# A nanobody on the strands and loops of a DUF4412 protein

The surface covered by this nanobody was a largely hydrophobic set of strands, bordered by loops carrying lysine and arginine and by a C-terminal stretch rich in proline and glycine. It belonged to a DUF4412 domain-containing protein from Xanthobacter, of which the sequence shown may be a single domain. Every structure and binding effect described here was computed, and none was measured.

Target: MPALAVAAGVLGLGLSPANADPVPLPTTDFSLKADLKRGGTIDIAHSQGRMRVEIQKPNIPGSMVGIIDLKARSMVVRTPNLPTMAVEIELPPEYVLGALTGTGLRVGEDKVAGEACDLWKIDPQMKSALGPTTACITPDGIALRTAVEIKGTKQTVFEATTLTRGPQDQAQFQLPPGIQVVKVPKGKIGSALGIPGLGGGPADMAQPPAPGPATKP

Starting nanobody: QVQLVESGGGSVQAGGSLRLSCAASGNTFILFTMGWFRQGPGKEREGVASINTILDITYYTDSVKGRFTISQDNAKNTIYLQMNSLKPEDTAMYFCAGGTIWLGTSLRPSDYNYWGRGTQVTVSS

Modelled complex:
């Protein structure tokens, strides 16, 4: 009865938060690939609630790597210019690659990369910008396509081109030896990546935003 | 580490167009989100348009949607703001900003850590 009542109640209003269902999370080992719209690649691997996301953009040497723990809701980020460091942050609420967390409604079916998946409309948990997220999620929780909707316009975030289920090398979900991990307090993500203002020294201090024009008498 | 330099501001009559540019230099690979902000006389700085540089997701404040377009050229580490159908209320100092929101984007100034010096846009009636 809950699933039937949820579908009927949610179409109306925000009266029925209990009518939304938890979005299924991945329950199997897999790897997938996707292409970025303007070139570049996304490679994703998952095992037992841990994910590795590798993003390579055109004309930029190296890859950005995120290692995610979906249960702990944490992410460790490595960038090419800081090869001996990683930054541990809270998993951003806008995270939408390969898996989604949250609640939503199943609103249909589709096929992506030769795989059947359920269409979900996800309630936003993001406080920074993005409106509702839609996703095509397999029964075993693999998000194969995600899109965000802004003012009625859907923008695809990624769409898988290949999916392979099967065992994953566990070493890929761990940092190499010798990597220093720095934790970031909740709500200070930008400061933790060492993003100072102009003329900054080492990337250990954030700088305040530039003010508006100076006042004149 | 990261320097942002705006250009392309100026004066234009209502209904006209301008294109702003923001060139980023330094360790630009950490700029996962970039955006345009503006501050009019006696007003607080507000978000205008933002882009996730990895995923090309864009977001606009309501008052500019359909008139302004944010875009990027990754090879030049540059973002743009094409401003069409300009109105007197668009008059402001426009700032480029860069931040590290990895897989999203934002119009909140507090989510951005790098700022340009600004370029003035003046729209006369």

Residues were numbered sequentially along each chain, without an antibody numbering scheme. Each mutant was built on the best design so far and compared with it.

## CDR2 and the end of CDR3

The I57S/Y114T mutant was predicted to bind less strongly than the starting design. Binder I57, in CDR2, had rested on target V157, and binder Y114, in CDR3, on target I195. Both changes put a small polar side chain where a hydrophobic contact had been. The mutant could not be placed reliably on the target, so its contacts were unknown, and neither change could be singled out.

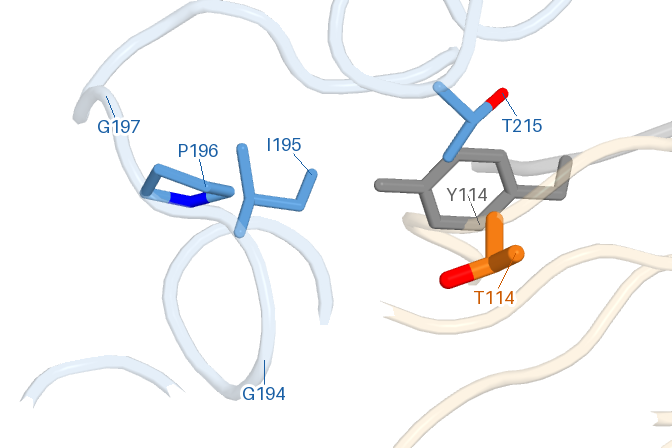
Y114T near target I195 and P196, with the old side chain in gray, the new one in orange and target residues in blue. Dashes in these pictures mark polar contacts in a single prediction; some don't hold up in repeat predictions, and the text doesn't count them.

Mutant I54F also had a lower predicted affinity. In CDR2, I54 had lain against target I55 and M64. The phenylalanine kept both partners and reached target K57, while the nanobody moved on the surface. No loss of contact explained the result, though a flat ring may have fitted this spot less well than a branched aliphatic chain.

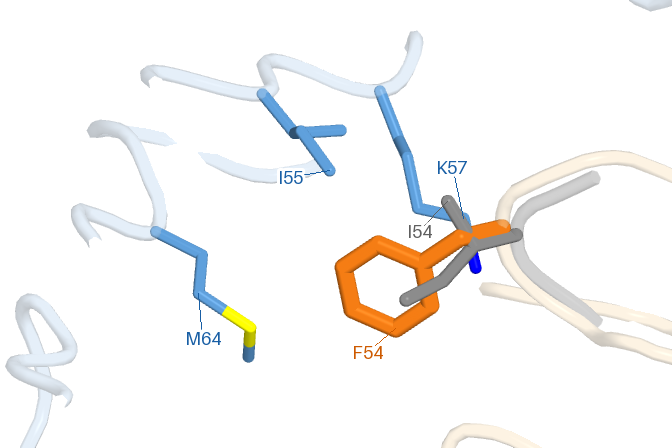
I54F with target I55, K57 and M64.

Under N113I and Y114D, predicted binding was essentially unaffected. As the binder repositioned, its residue 113 traded target G190 for P202, and the aspartate at 114 lost target I195 without finding a lasting partner. Tolerance of a charge in place of the ring suggested that the I195 contact was worth little. The starting design was kept.

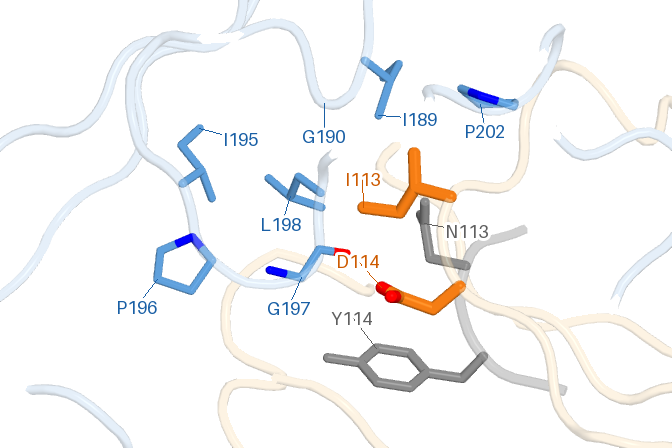
N113I and Y114D near target G190, I195 and P202.

## CDR1 and the flanks of CDR3

After F29P and I101T, the computed affinity was about the same. Proline gave up the contact that F29, in CDR1, had made with target T79. Threonine at 101, in CDR3, met target I189, whereas the isoleucine had had no regular partner. In the adjusted pose, binder I30 reached target M64 and binder N74 hydrogen-bonded to target K57, while binder W102 left target G66. Gains and losses may have cancelled, and neither change was retained.

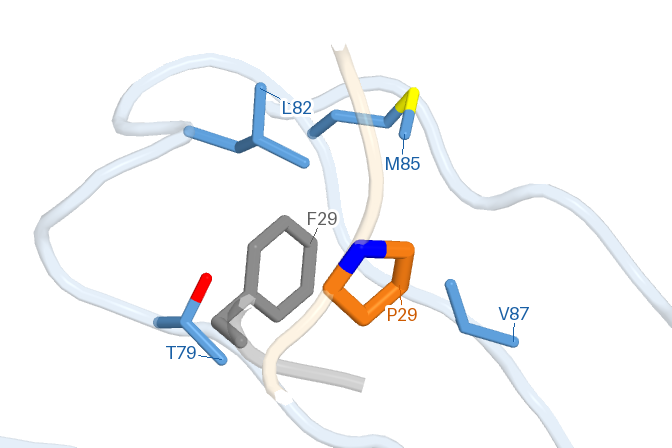
F29P near target T79, L82 and V87, with the old binder laid onto the new pose.

With Y114L alone, predicted binding held, and the change was left behind. Although hydrophobic, leucine did not preserve the tyrosine's contact with target I195. The binder settled a little differently, with a backbone hydrogen bond from its I54 to target K57 and with its W102 away from target G66. This was more direct evidence that position 114 did not need an aromatic ring.

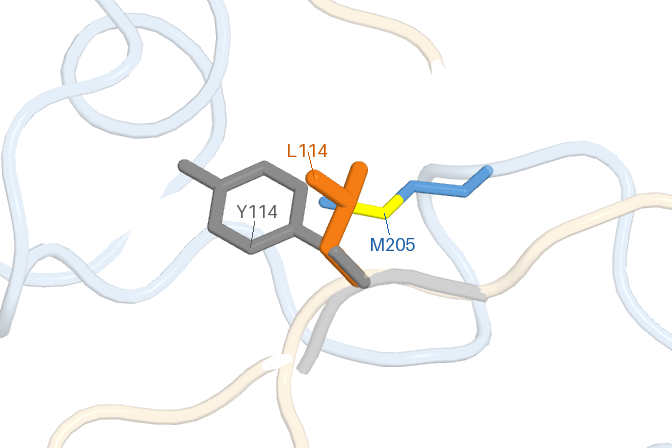
Y114L and target M205, with the old binder laid onto the new pose.

## The patch around target I150 and V157, and the C-terminal stretch

Set against the best design so far, I57A/T58Q was predicted to bind less well. Alanine removed most of the binder side chain that had covered target V157. Its neighbor T58 had formed a backbone hydrogen bond to target Q155, which glutamine could in principle also make, but no dependable model of the complex emerged. Shortening I57 had now twice accompanied this result, hinting that its bulk mattered.

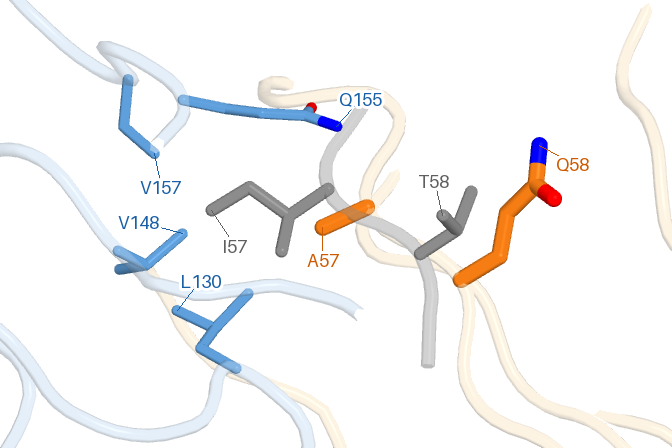
I57A and T58Q beside target V148, Q155 and V157.

The T105G/N113L mutant was expected to bind about as strongly as the starting design, which stayed in place. In CDR3, T105 had only grazed target A129 and L130, whereas glycine formed a main-chain hydrogen bond with L130. Binder residue 113 left target G190 and merely brushed V184, P185 and G187. The accompanying movement broke the bond between binder T58 and target Q155, perhaps offsetting the new one.

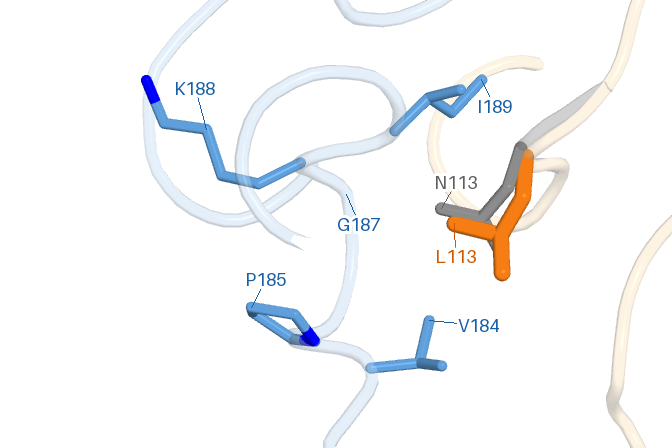
N113L near target V184, P185 and G187, with the old binder laid onto the new pose.

Mutant Y59I/Y114H had a similar predicted affinity and was not kept either. Y59, in CDR2, had leaned on target I150, but isoleucine only skimmed it and target A129. Histidine at 114 made no persistent contact. As the binder shifted, its F29 moved from target T79 to I60, and its I30 and R45 met target G194 and P208, respectively. Neither tyrosine appeared essential.

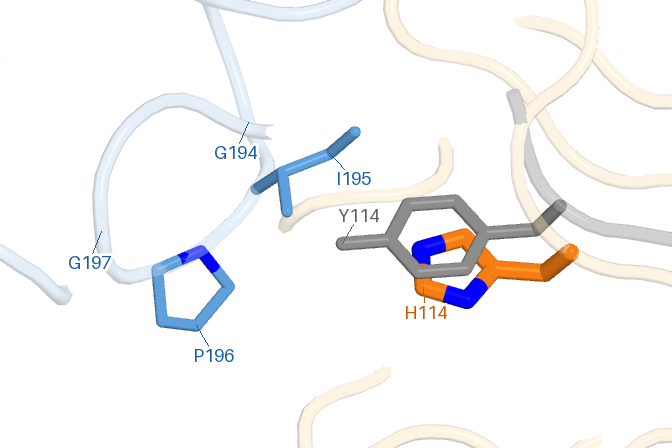
Y114H near target G194, I195 and P196.

Under Y59N and S110Y, predicted binding was better. Asparagine at 59 stayed against target I150 and added L130. In CDR3, S110 had had no consistent partner, but the much larger tyrosine reached target I189, offering a ring face to an aliphatic side chain. The pose moved, and binder W102 lost target G66. Either change could have supplied the gain, and both were carried into the new best design so far.

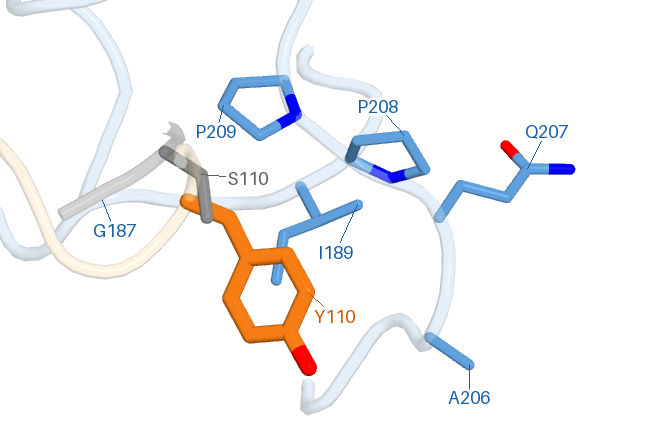
S110Y near target I189, Q207 and P208.

After I57Q and N113Q, the computed affinity was far lower. Glutamine at 57 lost the hold on target V157 and lay only loosely near L130, V148 and Q155. Binder residue 113 exchanged faint contacts around target V184 for equally faint ones with A206 and P209. The displaced binder also lost its T58 hydrogen bond to target Q155, and its I101 and W102 parted from target A129 and M64, respectively. Because other replacements at 113 had been tolerated, the likelier cause was a polar amide at 57, where the target offered a valine.

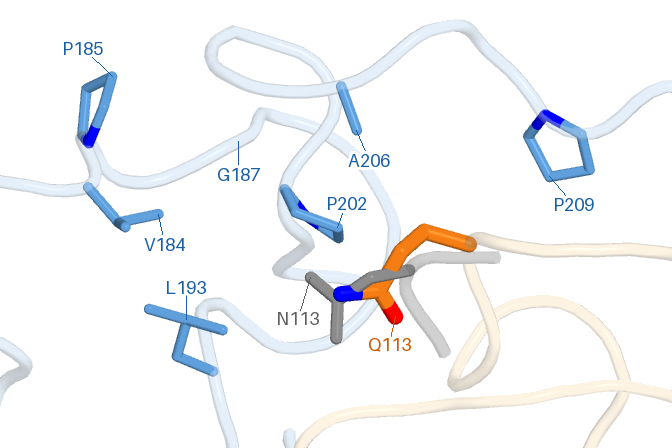
N113Q near target V184, A206 and P209.

## The loops around target P61 and P92

With F29Y alone, predicted binding improved, and this mutant became the best design so far. The phenylalanine had touched target T79. Tyrosine nestled among target I60, M64, T79, P80 and N81 and hydrogen-bonded to the backbone of P61. Its hydroxyl plausibly anchored a ring that had contributed little before, which would also explain why proline had been tolerated. In the altered pose, binder D56 gained target K37, while binder I101, W102 and T105 lost their respective links to target A129, M64 and L130.

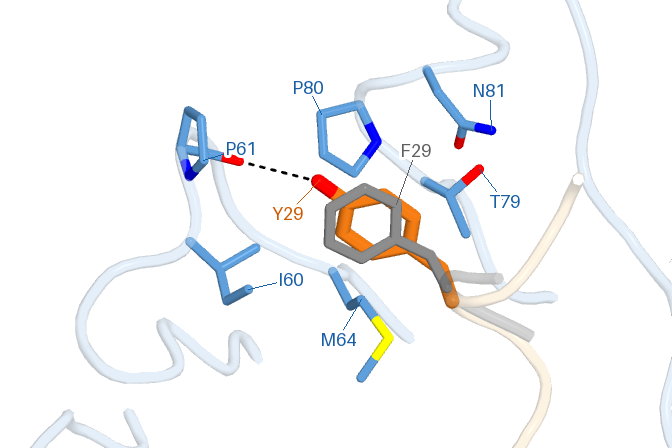
F29Y among target I60, P61, M64, T79, P80 and N81.

Compared with that design, I101Y was predicted to bind less well. The isoleucine in CDR3 had no stable partner, and tyrosine reached target P92 and I189, but with the nanobody in a different pose. The large ring may have been incompatible with the previous arrangement, a problem the smaller threonine would not have faced. New local contacts did not guarantee a better interface overall.

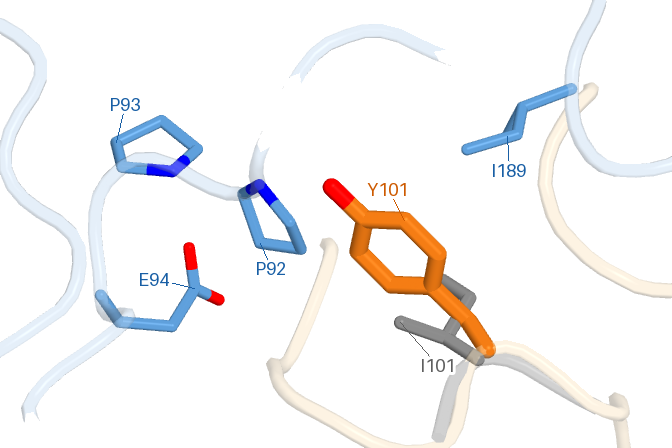
I101Y near target P92 and I189, with the old binder laid onto the new pose.

## The hydrophobic strands beneath CDR2 and CDR3

The I54L/D111T mutant was predicted to bind far less strongly. Leucine at 54 kept target I55 but lost M64, while CDR3 position 111 had no lasting contact before or after. With the binder displaced, its Y29 lost target P80 and the hydrogen bond to P61, and its D56 left target K37, although its W102 regained target G66. Together with I54F, this suggested that position 54 needed the particular shape of isoleucine. An indirect effect of D111T on the loop could not be excluded.

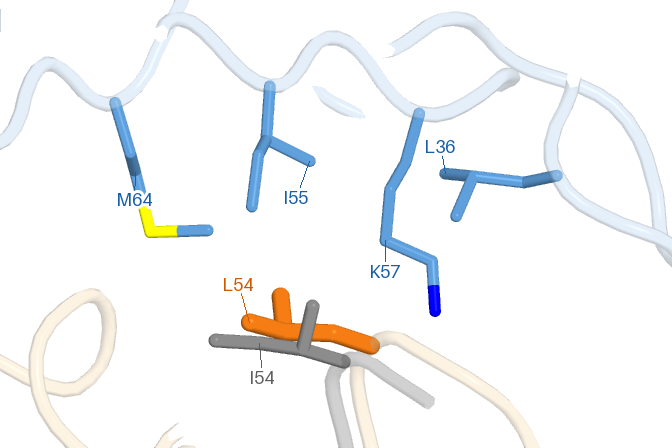
I54L with target L36, I55, K57 and M64.

Mutant L55F/G104P had a far higher predicted affinity, and both changes were kept. In CDR2, L55 had touched target V157. Phenylalanine extended that contact to target L36, I42 and L97 and made a backbone hydrogen bond to K37. In CDR3, G104 had scarcely reached target A129 and L130, whereas proline sat against Y95, L130 and V148 and may also have stiffened the loop.

As the binder resettled, its I101 and L103 met target P92 and its W102 hydrogen-bonded to the backbone of target Y95, while its D56 lost target K37. Both changes appeared to fill hydrophobic space, but their separate contributions were unknown.

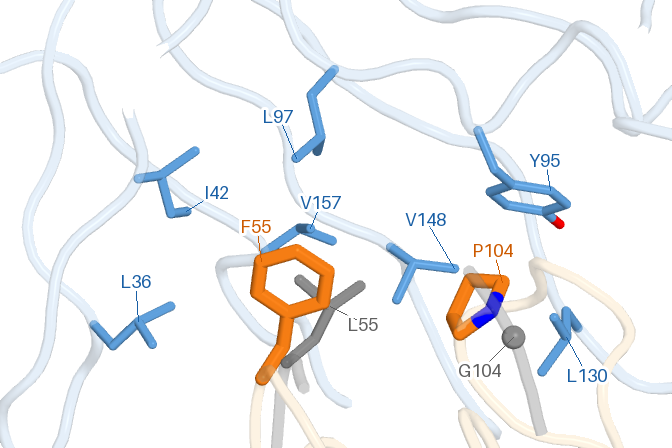
L55F and G104P among target L36, I42, Y95, L97, L130, V148 and V157.

## The assembled interface

The best design overall carried F29Y, L55F, Y59N, G104P and S110Y. It was predicted to bind far better than the starting nanobody, and its interface was modelled with confidence.

Final nanobody: QVQLVESGGGSVQAGGSLRLSCAASGNTYILFTMGWFRQGPGKEREGVASINTIFDITNYTDSVKGRFTISQDNAKNTIYLQMNSLKPEDTAMYFCAGGTIWLPTSLRPYDYNYWGRGTQVTVSS

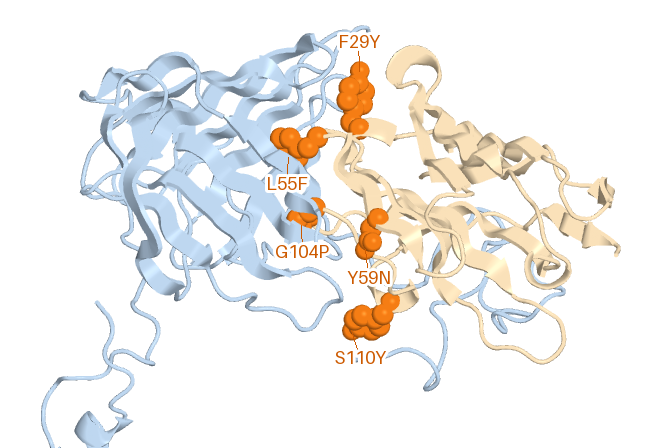
The final complex, with the target in pale blue, the binder in pale orange and side chains that differ from the start as orange spheres.

## What the target asked of a binder

The predictions favored a hydrophobic center supplied by CDR2 and CDR3. Binder I54 lay on target I55 and M64, F55 spanned target L36, I42, L97 and V157, and I57 covered target V148 and V157. Binder W102, L103 and P104 gathered around target Y95. Polar anchors surrounded this center: binder Y29 bonded to the backbone of target P61, and binder T58 to target Q155. Binder D56 and D62 formed salt bridges with target R38 and K151, respectively, though neither aspartate was varied.

The preferred side chains were tyrosine at binder position 29, isoleucine at 54 and 57, and, as a pair, phenylalanine at 55 with proline at 104. N59 and Y110 were likewise supported only together, and Y110 had no regular contact in the final model. Positions 113 and 114 accepted varied chemistry with little predicted effect. The computed outcomes argued against reshaping I54, placing a small or polar residue at 57, or putting a tyrosine ring at 101.